Client: A phenylalanine on a helix marks this site on DNA damage-inducible protein I from Budviciaceae. How does my nanobody meet it?

The target: MRVEITIDKRNQKQLPSDGLAVVENELQERLSKKYPGTGIRVRFSSATSISVTGGSKDQSAAVNKIVEQMFEESEEWMSN

My starting nanobody: QVQLVESGGGLVQAGGSLRLSCTASGRTSRIYEMAWFRQAPGKEREFLATVWVKDGDTYYMDSVKGRFTISRDKGKNTVYLQMDSLKPEDTAVYYCTAAKNILSTGGYWGQGTQVTVSS

Predicted starting complex, target first:
């Protein structure tokens, strides 16, 4: 299973230094128990998106929810 | 859980100015950004400008840069769009939006306010 997150590049100054790595590391931690070995990529782009491939419909839905909850909780892990 | 109410739209002559306001109510803690979009008849919604709540930084699309100014009143959860040097092509419904994080696809939207610029 693979997860790609693109972040609209206009947000770059809103992220901490190495913000893409911080996002990647937090998602890796949240997926490590239930979905070990999931490939994760986070990059800047012209638009923000979440893409989940190589899983079932139920797995993709669960991972999307985990990503959404992770960002709802961003004050807990994305502090400057 | 966030309600957005736009105001300040109306009819204005070309070259004129309008100031739009948008007030957020409800669960307004943790708003990450507030932004303005517009939609002219027969066209897709167009992003115009945003302000980030964290530091007050702003971003503008080239089409409005220098003519439009987004600003925020911290104490009232209110964002403004000052529109100067208005042109007939600025005629549209203007929407205020709010997002609680970077990934808030769909976010919260107001009902819109009509701006009509006559030649």
């Amino acid at each position: 299973m693979r997860v790609e997150i693109t972040i609209d590049k206009r947000n770059q100054k809103q992220l901490p230094s190495d913000g893409l790595a911080v996002v990647e590391n937090e998602l890796q931690e949240r997926l490590s128990k239930k979905y070990p070995g999931t490939g994760i990529r986070v990059r800047f782009s012209s638009a923000t998106s979440i893409s989940v491939t190589g899983g079932s419909k139920d797995q993709s839905a669960a991972v999307n929810k985990i990503v959404e909850q992770m960002f709802e909780e961003s004050e807990e892990w994305m502090s400057n | 859980q966030v309600q957005l109410v736009e105001s300040g739209g109306g009819l204005v002559q070309a070259g004129g100015s309008l100031r739009l306001s948008c007030t957020a109510s409800g669960r307004t803690s943790r708003i990450y950004e507030m932004a303005w979009f517009r939609q002219a008849p027969g066209k897709e919604r167009e992003f115009l400008a945003t302000v980030w709540v964290k530091d007050g930084d702003t971003y503008y699309m080239d089409s409005v840069k220098g003519r439009f100014t987004i600003s925020r009143d911290k104490g009232k959860n209110t964002v403004y769009l000052q529109m100067d040097s208005l042109k007939p092509e600025d005629t549209a419904v203007y929407y205020c939006t709010a997002a609680k994080n970077i990934l808030s696809t769909g976010g919260y939207w107001g009902q819109g306010t009509q701006v009509t610029v006559s030649s």

Consultant: All structures and outcomes here come from computation, not experiment. Numbering sequentially along each chain, that phenylalanine is the target's F71, and binder N101 and L103 in CDR3 rest against it. Binder Y32, F47, W52 and Y59 gather around target R10, N11 and Q14. Each candidate is compared with the baseline, the best design so far.

Client: If R30F+N101H+L103I were made in the binder, would binding suffer?

Consultant: Yes, it is predicted to suffer. Binder H101 adds contact with target E72, but I103 loses target V67, and F30 gives up a faint touch on target E75. Binder K100 gains a salt bridge while K54 loses a hydrogen bond. No single mutation can be blamed.

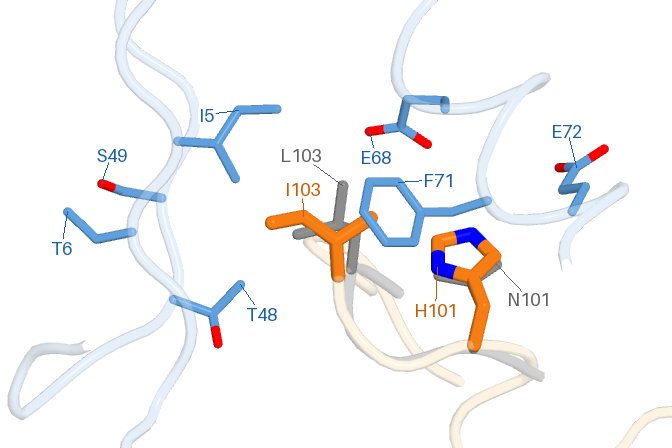
L103I and N101H near target T48, F71 and E72, with old side chains gray, new ones orange and target residues blue. The close-ups each come from a single predicted structure, whose polar contacts are dashed; the text goes by what most predictions agree on, which may be fewer bonds.

Client: Is binding diminished in the W52F candidate?

Consultant: No, predicted binding is enhanced, and this becomes the baseline. The smaller CDR2 ring keeps target R10 and Q14 but loses N11, hydrogen bond included. Binder K54 and I102 also shed contacts. Phenylalanine may fit more comfortably, though the contacts don't explain the gain.

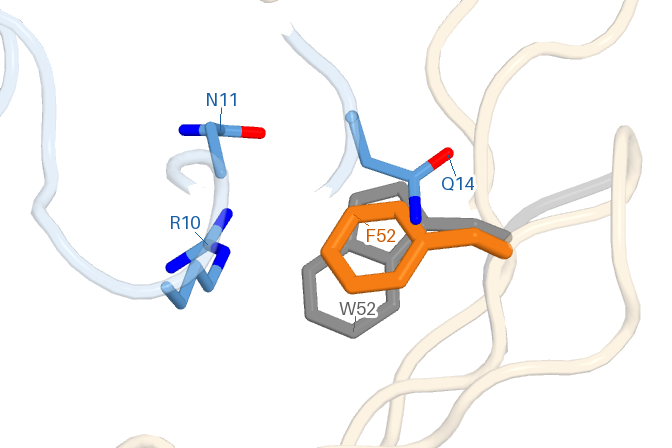
W52F beside target R10, N11 and Q14.

Client: Describe the binding consequence of T105D.

Consultant: None, as modelled, so the baseline stays. Binder T105 in CDR3 only grazes target E68, and aspartate finds no lasting partner, so there seems little to lose.

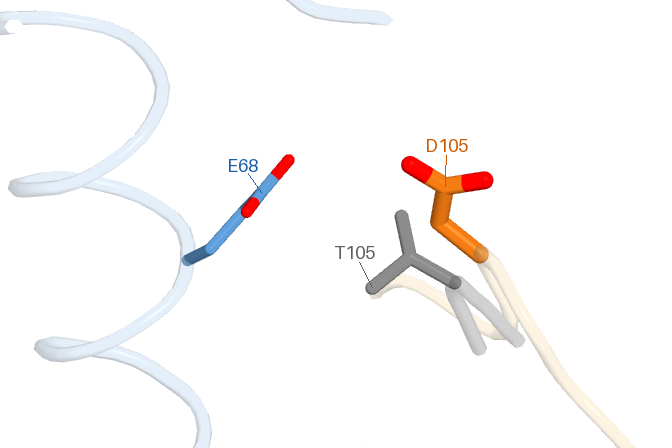
T105D beside target E68.

Client: Would binding suffer with T50I+F52L+Y59G?

Consultant: Yes, severely, by prediction. In the baseline, all three CDR2 residues meet target R10, though T50 only lightly. The candidate has no reliable pose, so its contacts are unknown. Removing two aromatic rings plausibly leaves the arginine's flat guanidinium group unsupported.

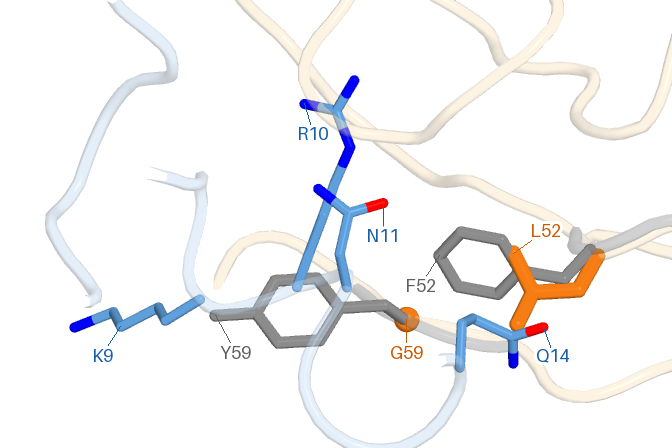
F52L and Y59G laid onto the earlier pose, near target R10 and Q14.

Client: Does I102M diminish binding?

Consultant: No, it is expected to be about the same, and the baseline stands. Binder I102 in CDR3 lies against target N11, L15, F71 and M78. Methionine keeps these and adds I7, suggesting that this largely nonpolar patch accepts either side chain.

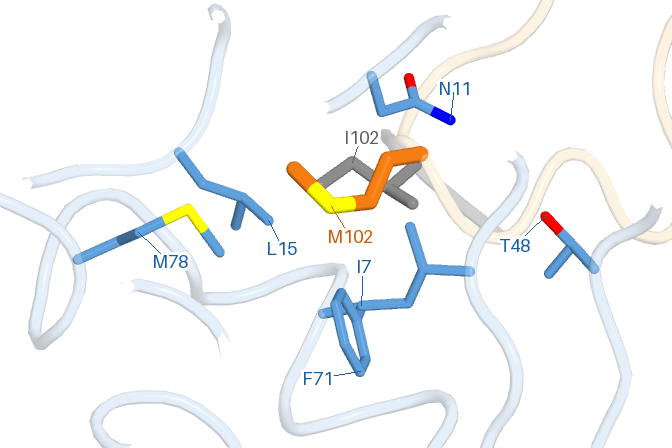
I102M among target I7, L15, F71 and M78.

Client: What is your a verdict on R30K+F52L+D57S?

Consultant: Decline, and a large predicted one, with no dependable placement. The baseline's R30 forms a salt bridge with target E75, its F52 covers target R10 and Q14, and its D57 is marginal. Losing the ring is again a suspect, but it isn't isolated.

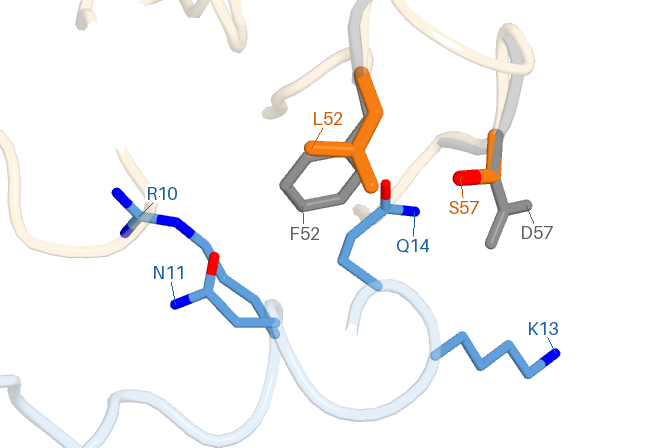
F52L and D57S laid onto the earlier pose, near target R10, K13 and Q14.

Client: If I102M+L103V+T105Q were made, would binding suffer?

Consultant: No, modelled binding actually improves, and all three enter the baseline. Binder M102 trades target M78 for I7. Binder V103 keeps target F71 and exchanges V67 and E68 for T48, while binder Q105 skims target T48, I50 and E68. Since I102M alone is neutral, the gain probably involves the other mutations or the combination.

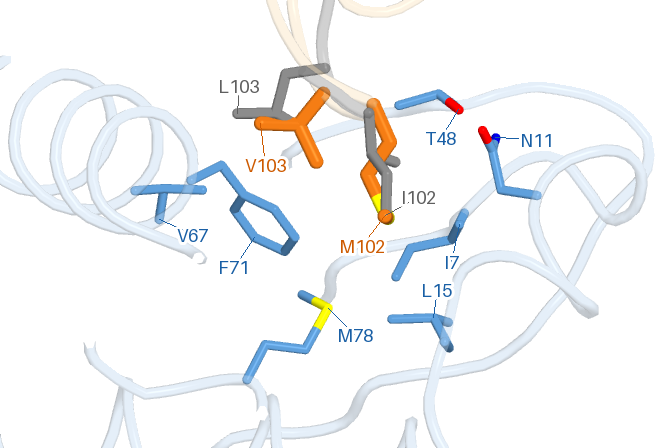
I102M and L103V near target I7, T48 and F71.

Client: Is binding diminished with F52D?

Consultant: Yes, greatly, in the prediction, and no credible pose remains. This lone mutation shows that binder position 52 matters. Aspartate might seem a partner for target R10, but it is short and costly to strip of water, and probably cannot replace a ring's broad contact with target R10 and Q14.

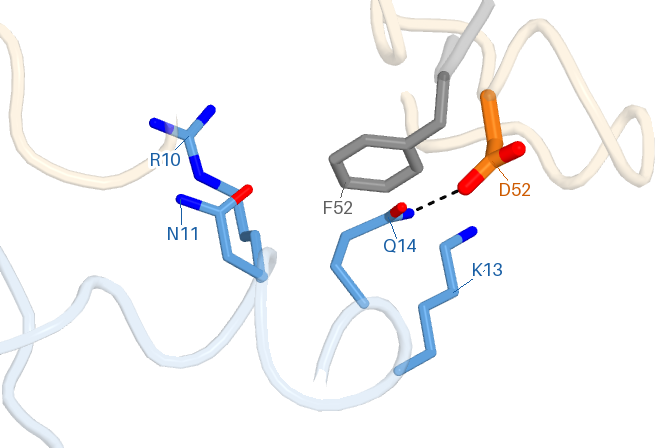
F52D beside target R10, N11 and Q14.

Client: Sum up T50W+M102F+Q105Y.

Consultant: Decline, computed to be steep. Binder M102 already nestles among target I7, N11, L15 and F71, while binder T50 and Q105 just reach the surface. Three bulky rings may overcrowd the interface, though there is no trustworthy pose to confirm it.

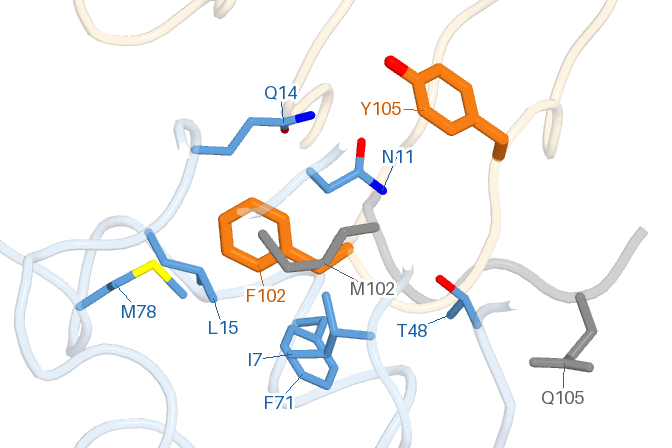
M102F and Q105Y near target L15, T48 and F71.

Client: Would N101L+V103A+S104T hurt binding?

Consultant: Yes, badly, according to the model, which cannot settle on a pose. Binder N101 and V103 both lean on target F71, and binder S104 brushes target E68. Shrinking the valine and replacing the polar asparagine could undo CDR3's fit around that ring.

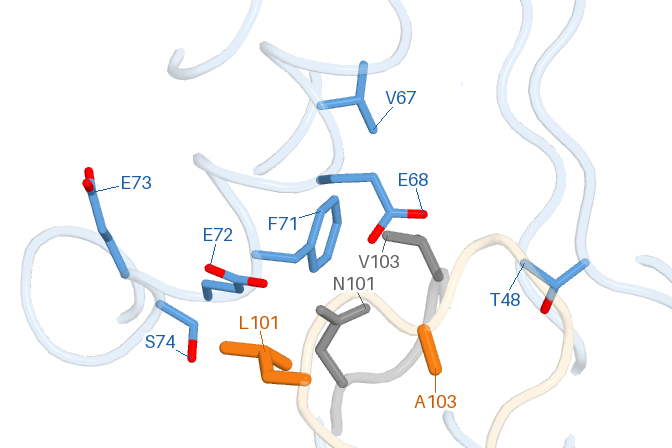
N101L and V103A laid onto the earlier pose, near target E68, F71 and E72.

Client: Is binding diminished in the D57N candidate?

Consultant: No, it is predicted to hold level, so the baseline keeps D57. Either side chain only grazes target K13 and Q14, so the charge apparently contributes little from there. Binder F52 picks up target N11 without evident benefit.

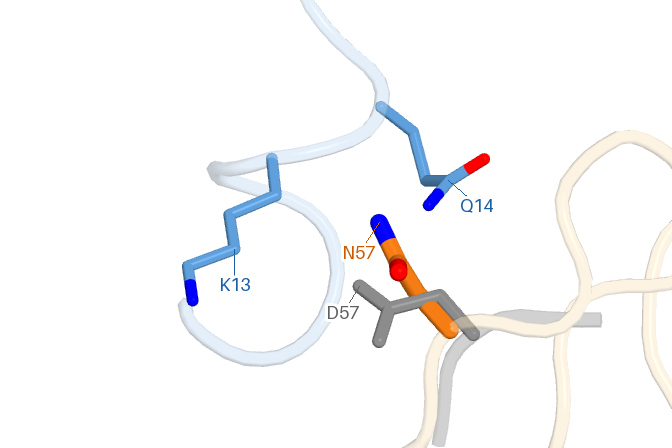
D57N beside target K13 and Q14.

Client: And Y59M+N101I+V103A?

Consultant: Decline, a sharp one as modelled, leaving the pose unresolved. Binder Y59 supports target R10, while binder N101 and V103 flank target F71, so both patches may weaken together. V103A recurs here, but again in company.

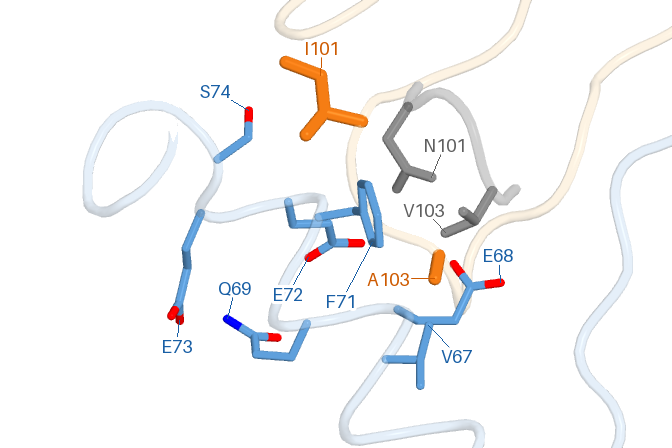
N101I and V103A laid onto the earlier pose, near target V67, F71 and E72.

Client: If Y32M+F52K+Q105R were made, would binding suffer?

Consultant: Yes, a heavy loss is expected, and no convincing pose emerges. The mutations remove the CDR1 tyrosine that hydrogen-bonds to target N11 and replace the lightly engaged binder Q105. They also swap the binder's F52 ring for a positive charge, which target R10 may repel.

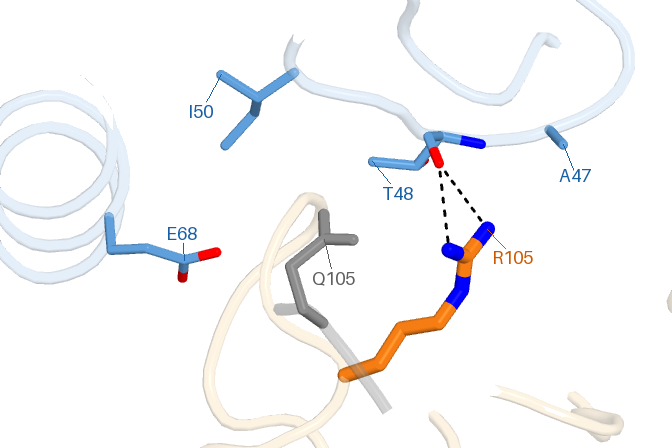
Q105R near target T48, I50 and E68.

Client: Does D57E+K100R+M102I diminish binding?

Consultant: No, computed binding is enhanced, making this the baseline. Binder E57, one carbon longer than aspartate, lies along target K13 and forms a salt bridge with it. Binder R100 pairs with target E72, where lysine had no stable contact, and the restored I102 keeps methionine's partners. Binder N101 also gains a hydrogen bond to target E72, and binder F52 reaches target N11. The new charge pairs are a likely cause, though neither is tested alone.

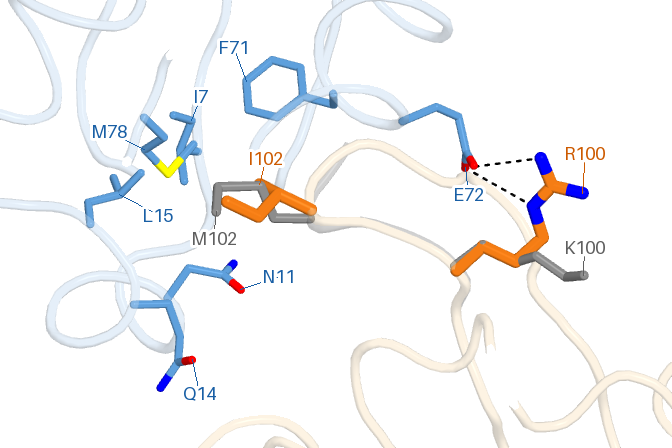
M102I and K100R near target L15, F71 and E72.

Client: Give me a verdict on E33W+T50Y+I102S.

Consultant: Decline, predicted to be large, with no reliable placement. Binder E33 can no longer form its salt bridge with target R10, and tyrosine at binder position 50 may crowd that arginine. Serine at 102 is probably too small and polar for target I7, L15 and F71.

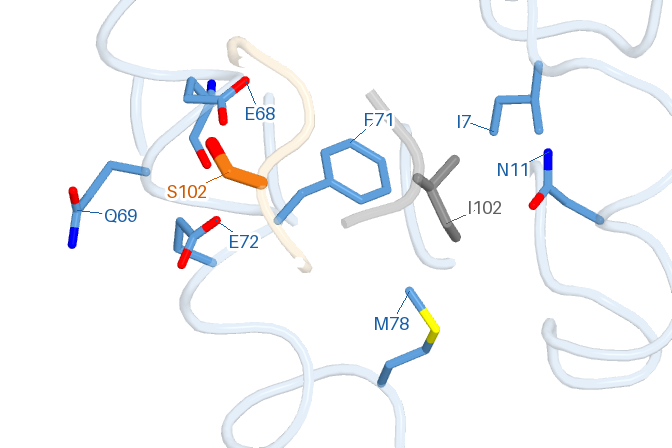
I102S laid onto the earlier pose, near target I7, N11 and F71.

Client: Would binding suffer with R30Y+F52L+V103I?

Consultant: Yes, greatly, in the model, and the pose is uncertain. The binder loses R30, which now pairs with target E72, along with the F52 ring. Its V103 already touches target T48, I50, V67, E68 and F71, so isoleucine may lack room.

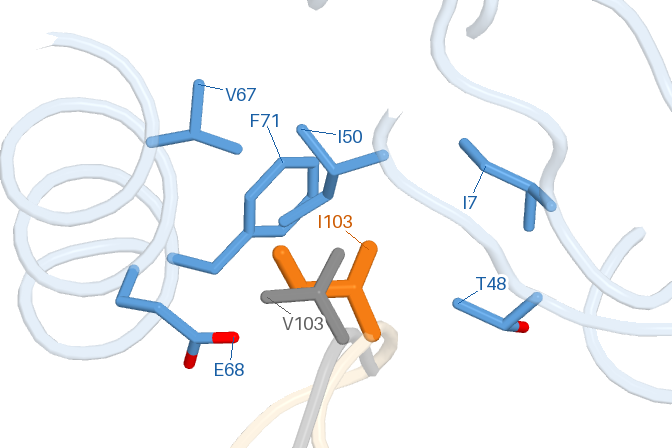
V103I among target T48, I50, V67 and F71.

Client: Is binding diminished in T50Y+F52Y+D55G?

Consultant: Yes, predicted binding falls steeply, without a dependable pose. Glycine removes the binder's D55 side chain, a hydrogen-bond partner of target Q14, and two tyrosines add bulk near target R10. Keeping a ring at binder position 52 is apparently not sufficient.

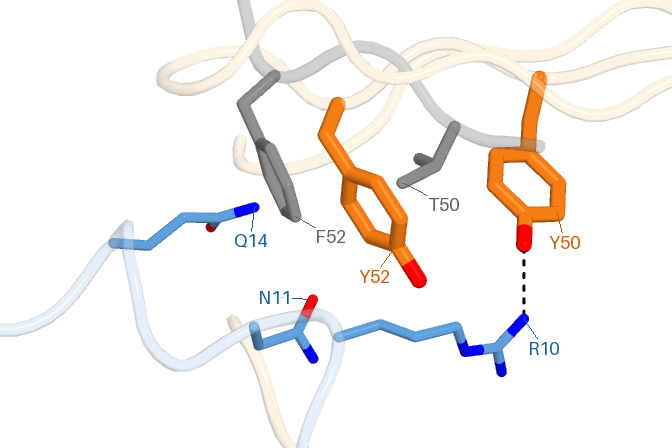
F52Y and T50Y beside target R10, N11 and Q14.

Client: Which design comes out best overall?

Consultant: The one carrying W52F+D57E+K100R+L103V+T105Q. It is predicted to bind far better than the start, with moderate confidence in its interface.

Its sequence: QVQLVESGGGLVQAGGSLRLSCTASGRTSRIYEMAWFRQAPGKEREFLATVFVKDGETYYMDSVKGRFTISRDKGKNTVYLQMDSLKPEDTAVYYCTAARNIVSQGGYWGQGTQVTVSS

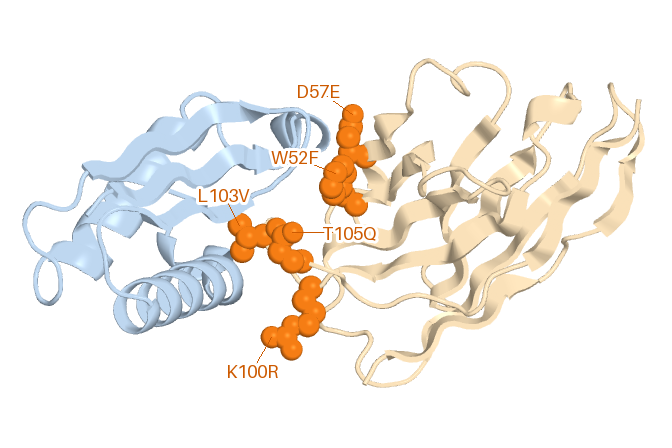
The final complex, with the target pale blue, the binder pale orange and side chains that differ from the start as orange spheres.

Client: So what does this target want from a binder?

Consultant: Around target R10, N11 and Q14, the predictions favor aromatic binder residues Y32, F47, F52 and Y59, with hydrogen bonds from Y32 and D55. The clearest evidence is at 52, where phenylalanine beats tryptophan and far outdoes aspartate. Around target F71, they favor polar N101, isoleucine or methionine at 102, and compact valine at 103. They also favor complementary charges with enough reach: binder E33 to target R10, binder E57 to target K13, and binder R30 and R100 to target E72.

In the binder, they argue against aspartate at 52. Leucine or lysine there, larger residues at 50, serine or phenylalanine at 102, replacements for N101, and alanine or isoleucine at 103 also look best avoided, though that evidence comes only from combined mutations.